The target is a thiol-disulfide isomerase or thioredoxin from Geodermatophilaceae.

Target sequence: MNLWATWCGPCREEMPLLQDAYVQYGEQVRFLGVDTQDDPEAAGSFLADLDIGYPHVVDPSGQLLRELGVRGLPVTLVLDQTGRVKARSIGQLTADELQQLLGSVLP

Starting minibinder sequence: MSPEDLARSADSFSAEERRAFIRSAIERARSPDALDDPESLVLQRLLVELGMALAEPLLESKSEEDRALAREFMRAYLERLRRRAERRQ

Structure prediction before any mutation:
């Protein structure tokens, strides 16, 4: 699960990395984006322009971010099959960080 | 995130992604509510409610497989609600 917004530069910069991981691992790991505190129409246009293939939900009020108690974007959360948060990253991901996050739930 | 936001978001799912997500949401709805972690509880609730937004339209699908999947989700969802109501006592 990745929380992001179109006005967040680091979010936009990391999204191709997440898309590449979705192409590689999307049958083993379910990907979900959350467009946070943003215009849903602007987000839809951005995702289409980058050809992002994993599903997204919208949270225009930022309620999810507030409930999680997180103060910045991007945020990437990895859950196991029981729904427990196994790993969390705040800030722009590197390829190595993303690989480590995925390794927490991959065989 | 409101039911309206979840319903709007459901349109971004392909048919295959919708079914895969509903199957995952069934598993999460059936999971024990022994999660102590506030983050995990927030996310479980979100993912189960998104599962409802994805599954509810499939109750009227022309596909028998989609209708069966939606009914399985509804049973798991109702059982989850029953377990949570019992715990609040």
């Amino acid at each position: 699960m990745n929380l992001w917004a179109t006005w967040c530069g680091p979010c936009r910069e990391e999204m191709p990395l997440l898309q590449d991981a979705y192409v590689q691992y999307g049958e083993q790991v379910r990907f979900l984006g959350v467009d946070t505190q943003d215009d849903p129409e602007a987000a839809g246009s951005f995702l289409a322009d980058l050809d992002i293939g994993y599903p997204h939900v919208v949270d225009p009020s930022g309620q999810l971010l507030r409930e999680l108690g997180v103060r910045g974007l991007p945020v990437t959360l990895v859950l196991d099959q029981t729904g427990r948060v196994k790993a969390r990253s705040i800030g722009q991901l590197t390829a190595d960080e993303l690989q480590q996050l995925l390794g927490s739930v991959l065989p | 995130m409101s039911p309206e936001d979840l319903a709007r978001s459901a349109d971004s799912f392909s048919a295959e992604e919708r079914r895969a997500f509903i199957r995952s949401a069934i598993e999460r709805a059936r999971s024990p509510d022994a999660l102590d972690d506030p983050e995990s509880l927030v996310l479980q609730r979100l993912l189960v409610e998104l599962g409802m937004a994805l599954a509810e339209p499939l109750l009227e699908s022309k596909s028998e497989e989609d209708r069966a999947l939606a009914r399985e989700f509804m049973r798991a969802y109702l059982e989850r609600l029953r377990r949570r109501a019992e715990r609040r006592q």

All structures and binding changes described here are computed predictions, not lab measurements.

## Trial 1: Asp5 and Phe21

Predicted binding after Asp5→Glu/Phe21→Leu is worse than that of the parent, the best design so far. Glutamate keeps the aspartate's contact with target Pro60 and its like charge near target Asp59. Binder Phe21 rests against target Arg30, whereas leucine finds no steady partner. The missing ring is the likelier cause, though neither replacement is tested alone.

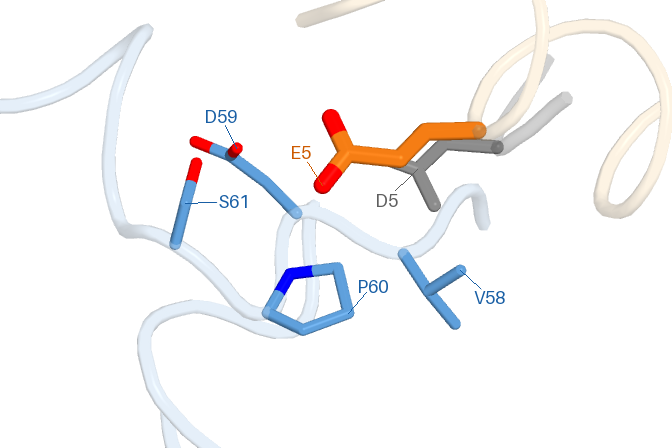
Asp5→Glu near target Asp59 and Pro60, with the old side chain gray, the new one orange and target residues blue. Here and below, any dashes link polar atoms that lie close in one sampled model; the text follows the consensus of the predictions, so the two can differ.

## Trial 2: Ser9 and Leu43

The Ser9→Met/Leu43→Trp variant is predicted to be a far weaker binder than the parent. Methionine gives up the serine's hydrogen bond to the backbone of target Val58. Binder Leu43 sits among target Met1, Leu68, Leu77 and Leu79, and tryptophan also reaches Leu3 and Leu64. Crowding or the lost hydrogen bond could outweigh that extra contact.

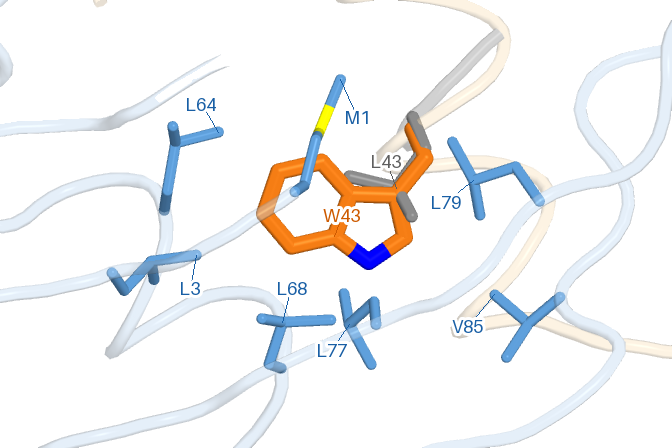
Leu43→Trp among target Met1, Leu68, Leu77 and Leu79.

## Trial 3: Leu50

Leu50→Phe is a predicted loss for binding. From the binder's third helix, leucine touches target Leu32 and Val57, while phenylalanine keeps only Val57. Both are hydrophobic, so shape probably matters: a flat ring seems to fit less well than a branched chain.

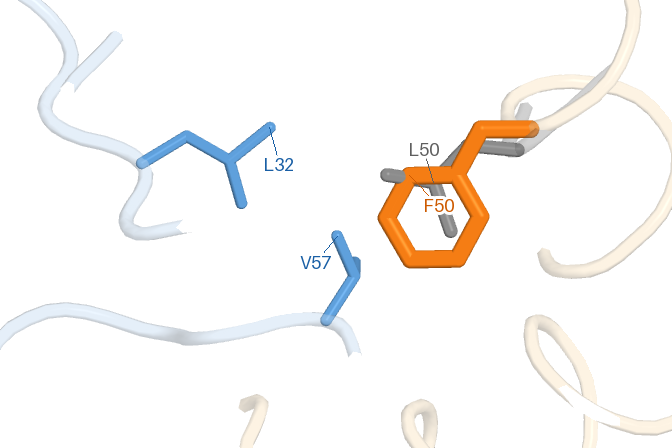
Leu50→Phe beside target Leu32 and Val57.

## Trial 4: Asp5 and Leu46

The Asp5→Asn/Leu46→Gln variant's affinity is estimated to be far lower than the parent's. Asparagine removes a like charge near target Asp59, but glutamine puts a polar amide where leucine lies against target Met1 and Leu64. Disturbing that oily patch is a plausible cause, although the variant cannot be placed reliably enough to read its contacts.

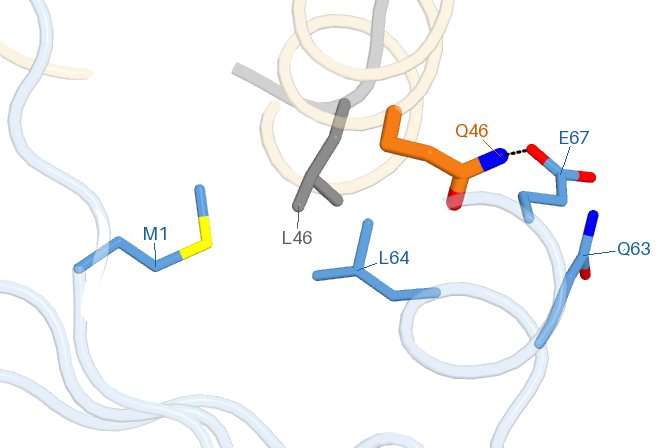
Leu46→Gln near target Met1 and Leu64.

## Trial 5: Glu17

With Glu17→Asp, the complex is predicted to strengthen. The shorter side chain, on the second helix, trades a hydrogen bond to target Tyr22 for contact with target Pro55. Binder Phe21 now also reaches target Leu32 and Pro55, and binder Phe13 reaches target Val57. Better seating of these rings may outweigh contacts lost at binder Ser12 and Leu50. This variant becomes the parent.

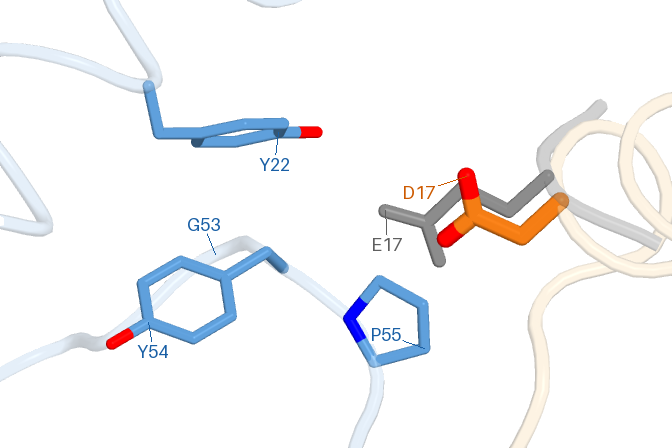
Glu17→Asp near target Tyr22 and Pro55.

## Trial 6: Glu39 and Leu46

After Glu39→Lys/Leu46→Asn, modelled binding is far worse than the parent's. Binder Glu39 forms a salt bridge with target Arg88, which lysine would tend to repel. Asparagine again makes the partner of target Met1 and Leu64 polar. No dependable binding pose emerges, and either replacement could be responsible.

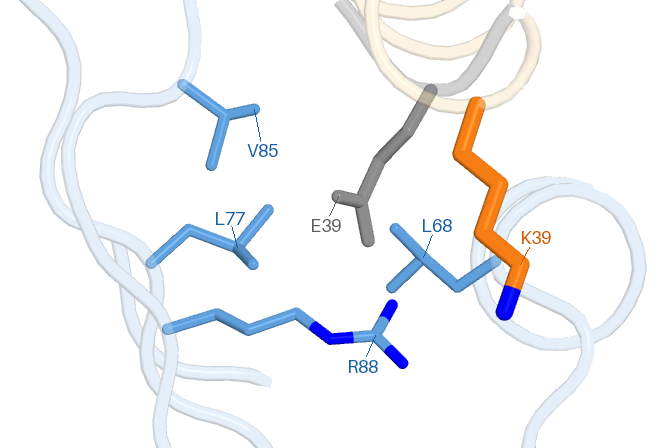
Glu39→Lys near target Val85 and Arg88.

## Trial 7: Met1

The Met1→Asn variant is expected to bind far more weakly than the parent. The binder's first residue lies against target Val57, Asp59 and Leu64. Asparagine swaps that packing for a hydrogen bond to the backbone of target Val58, and binder Phe21 loses its contacts too. The new bond seems a poor substitute for methionine's long, nonpolar chain.

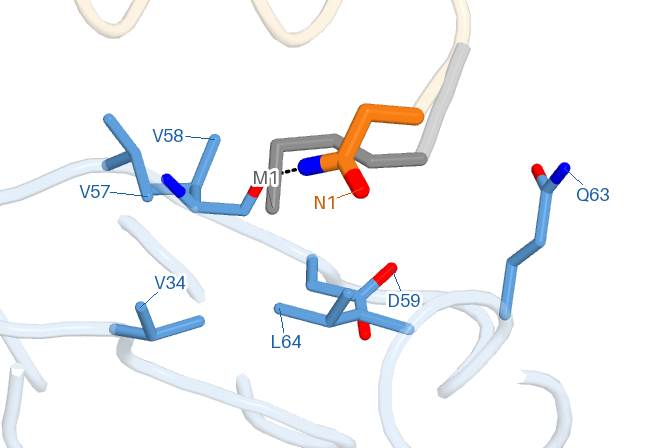
Binder Met1→Asn near target Val57, Val58, Asp59 and Leu64.

## Trial 8: Phe13

Phe13→Leu is a large loss for computed binding. From the loop after the binder's first helix, phenylalanine spans target Pro55 and Val57, while leucine reaches only Val57. Binder Met1 also lets go of target Val57, Gln63 and Leu64, suggesting that the ring helps position this whole end of the binder.

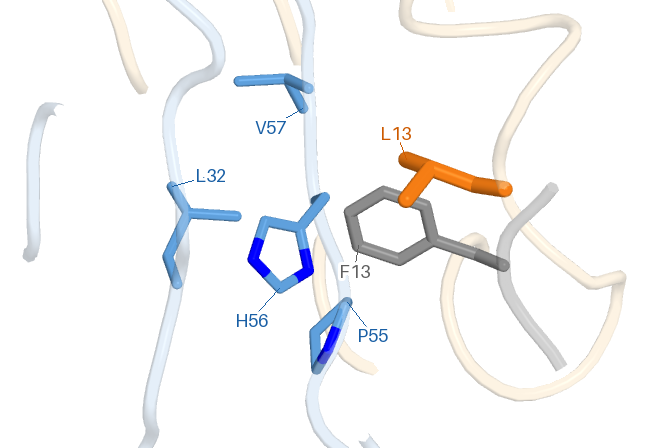
Phe13→Leu beside target Pro55 and Val57.

## Trial 9: Ser9 and Glu27

The estimated affinity of Ser9→Ala/Glu27→Arg falls far below the parent's. Alanine still touches target Val57 but lacks the hydroxyl that bonds to the backbone of Val58. Arginine only grazes target Gln81, where glutamate packs. Both trials that remove binder Ser9 fare badly, which points to its hydrogen bond, but each includes a second replacement.

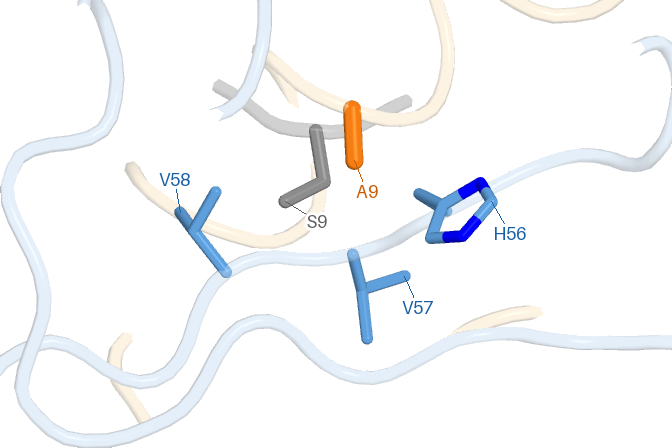
Ser9→Ala beside target Val57 and Val58.

## Trial 10: Val42

Owing to Val42→Asn, the modelled complex weakens sharply. Valine, on the third helix, nestles against target Glu67 and Leu68. The variant has no trustworthy pose, but a likely explanation is that asparagine would have to shed water to cover a partly nonpolar surface.

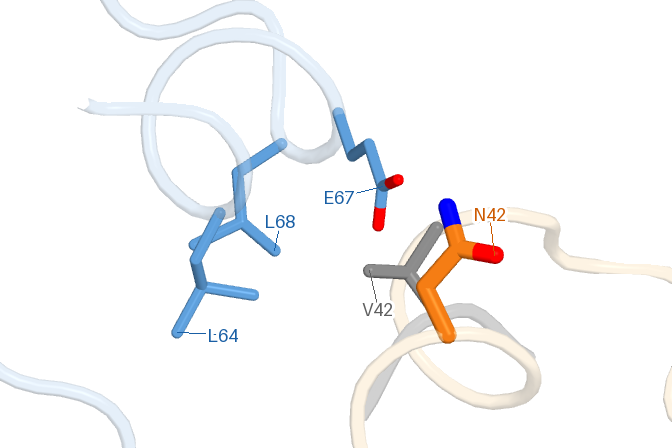
Val42→Asn near target Glu67 and Leu68.

## Trial 11: Ser40

Binding after Ser40→Glu is predicted to be far worse than the parent's. Serine tucks against target Arg84 and hydrogen-bonds to the backbone of Val85. An acid beside arginine sounds attractive, but glutamate is probably too long and cannot donate a hydrogen bond as serine can. Its own contacts remain uncertain.

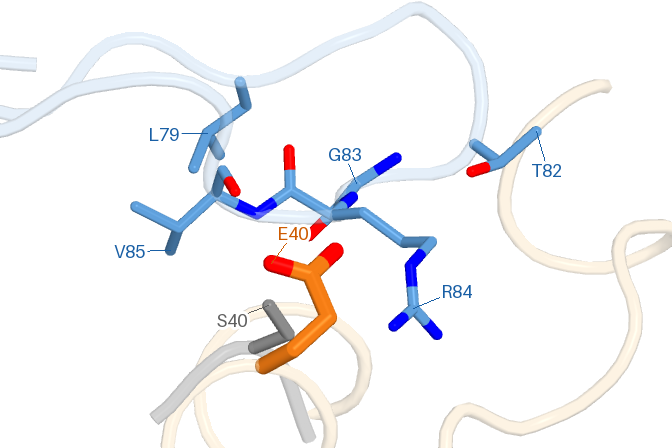
Ser40→Glu near target Arg84 and Val85, with the variant laid onto the parent's pose.

## Trial 12: Asp36

The Asp36→Tyr variant is about the same as the parent in predicted binding. This loop residue exchanges a salt bridge with target Arg84 for packing along target Thr82, Gly83 and Arg84, plus a hydrogen bond to the Thr82 backbone. Binder Ser24, Glu27 and Ser31 lose contacts. The changes appear to cancel, and Asp36 stays.

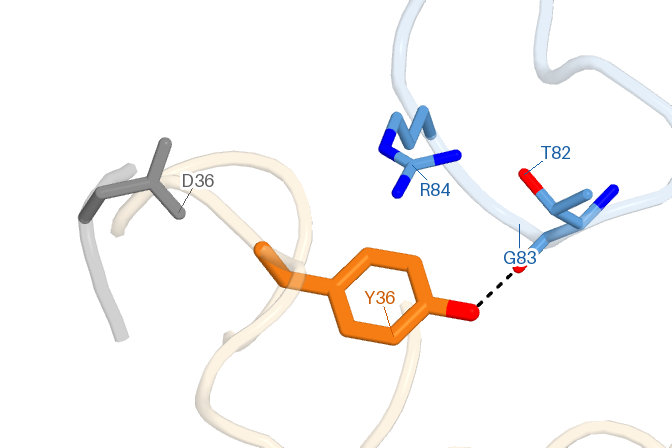
Asp36→Tyr near target Thr82, Gly83 and Arg84, with the parent laid onto the new pose.

## Trial 13: Ala20

Ala20→Trp is predicted to be roughly binding-neutral. Alanine, on the second helix, only brushes target Arg30, while tryptophan lies against it. That arginine gains a salt bridge with binder Asp17 but loses its hydrogen bond with binder Ser24, among other shifts. There seems to be room for bulk without a net reward, and the parent is retained.

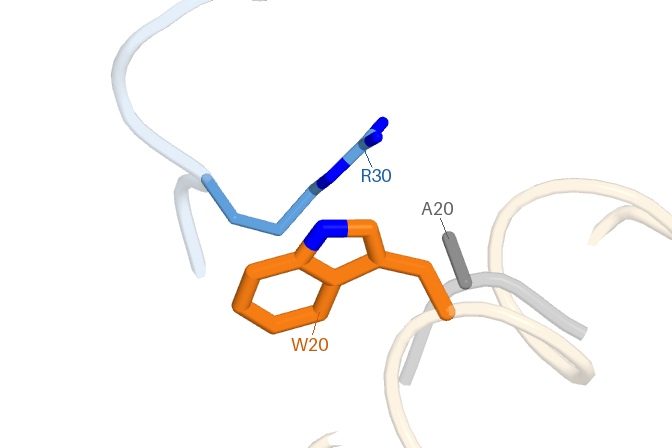
Ala20→Trp beside target Arg30.

## Trial 14: Arg28

The Arg28→His variant's affinity is estimated to be close to the parent's. Arginine hydrogen-bonds to the backbone of target Thr82. Histidine bonds to that of target Gln81 instead and leans on Thr82 and Gly83. This target loop apparently accepts either partner, and the replacement is not carried forward.

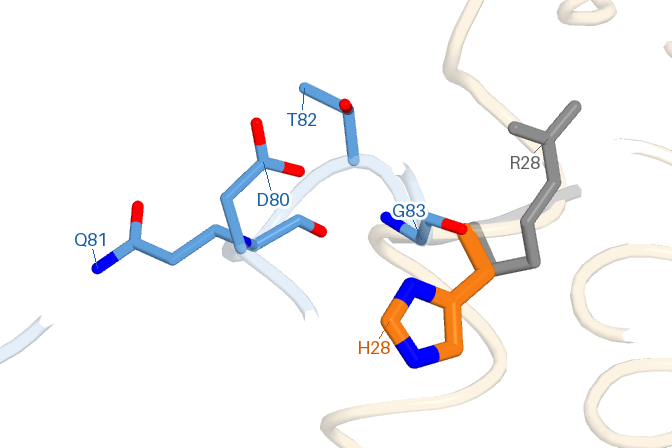
Arg28→His near target Gln81, Thr82 and Gly83.

## Trial 15: Asp17 and Leu50

With Asp17→Ser/Leu50→Glu, the complex is expected to weaken greatly. In the parent, Asp17 touches target Pro55 and Leu50 touches target Val57. Placing a charge against that valine is probably costly, but the variant's position is uncertain and serine may share the blame.

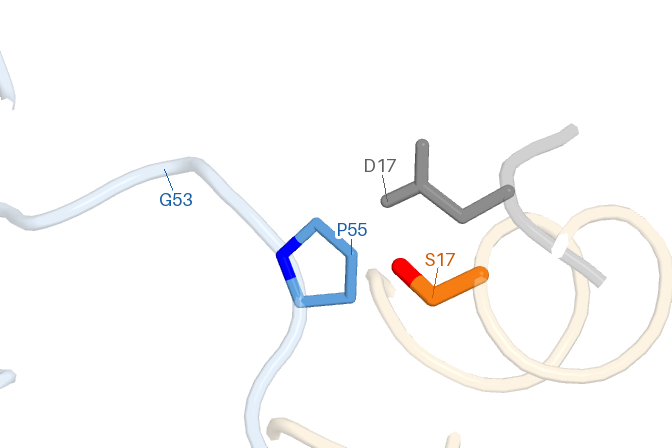
Asp17→Ser near target Gly53 and Pro55.

## Trial 16: Ala7 and Val42

Computed binding after Ala7→Arg/Val42→Ile is better than the parent's, and both replacements are kept. Binder position 7 has no steady target contact before or after. Isoleucine meets target Glu67 and Leu68 as valine does, perhaps filling the space more fully. Elsewhere, binder Met1 gains a backbone hydrogen bond to target Asp59, and binder Ala20 settles against target Arg30. The contacts do not reveal which replacement helps.

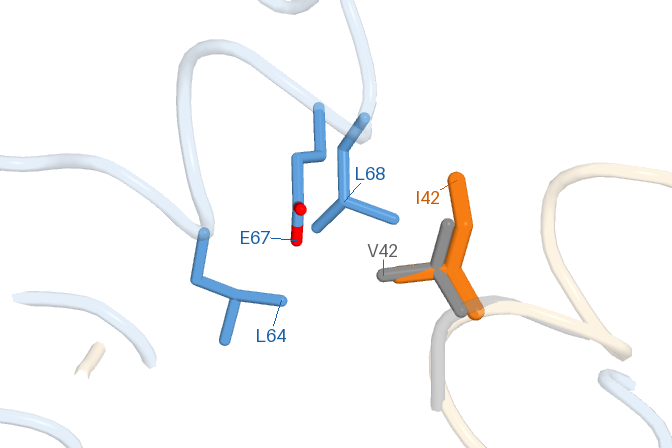
Val42→Ile near target Glu67 and Leu68.

## What this target wants

The best design carries Ala7→Arg/Glu17→Asp/Val42→Ile. It is predicted to bind far better than the starting design, with a confidently modelled interface.

Final sequence: MSPEDLRRSADSFSAEDRRAFIRSAIERARSPDALDDPESLILQRLLVELGMALAEPLLESKSEEDRALAREFMRAYLERLRRRAERRQ

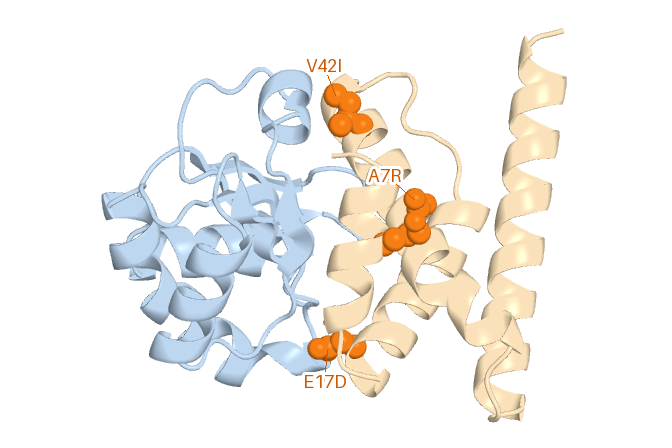
The final complex, with the target pale blue, the binder pale orange and side chains that differ from the start as orange spheres.

The predictions favor an aliphatic face on the binder's third helix. Ile42, Leu43 and Leu46 cover the patch around target Met1, Leu64 and Leu68, while binder Leu50 meets target Val57. They also favor methionine at binder position 1 and phenylalanines at 13 and 21, which together cover the surface around target Pro55 and Val57. At binder position 17, aspartate is preferred to glutamate.

Around this core, the favored design keeps Ser9 and Ser40 bonded to the target's backbone and Glu39 paired with target Arg88. The evidence for binder positions 9, 21, 39, 43 and 46 comes only from paired replacements, so it is less certain. Positions 20, 28 and 36 tolerate the alternatives tried.

The predictions argue against polar or charged residues in the hydrophobic core, aromatic rings in place of the third helix's interface leucines, and giving up either of those serines or phenylalanines. Extra contact alone is not enough: a close fit appears to matter more.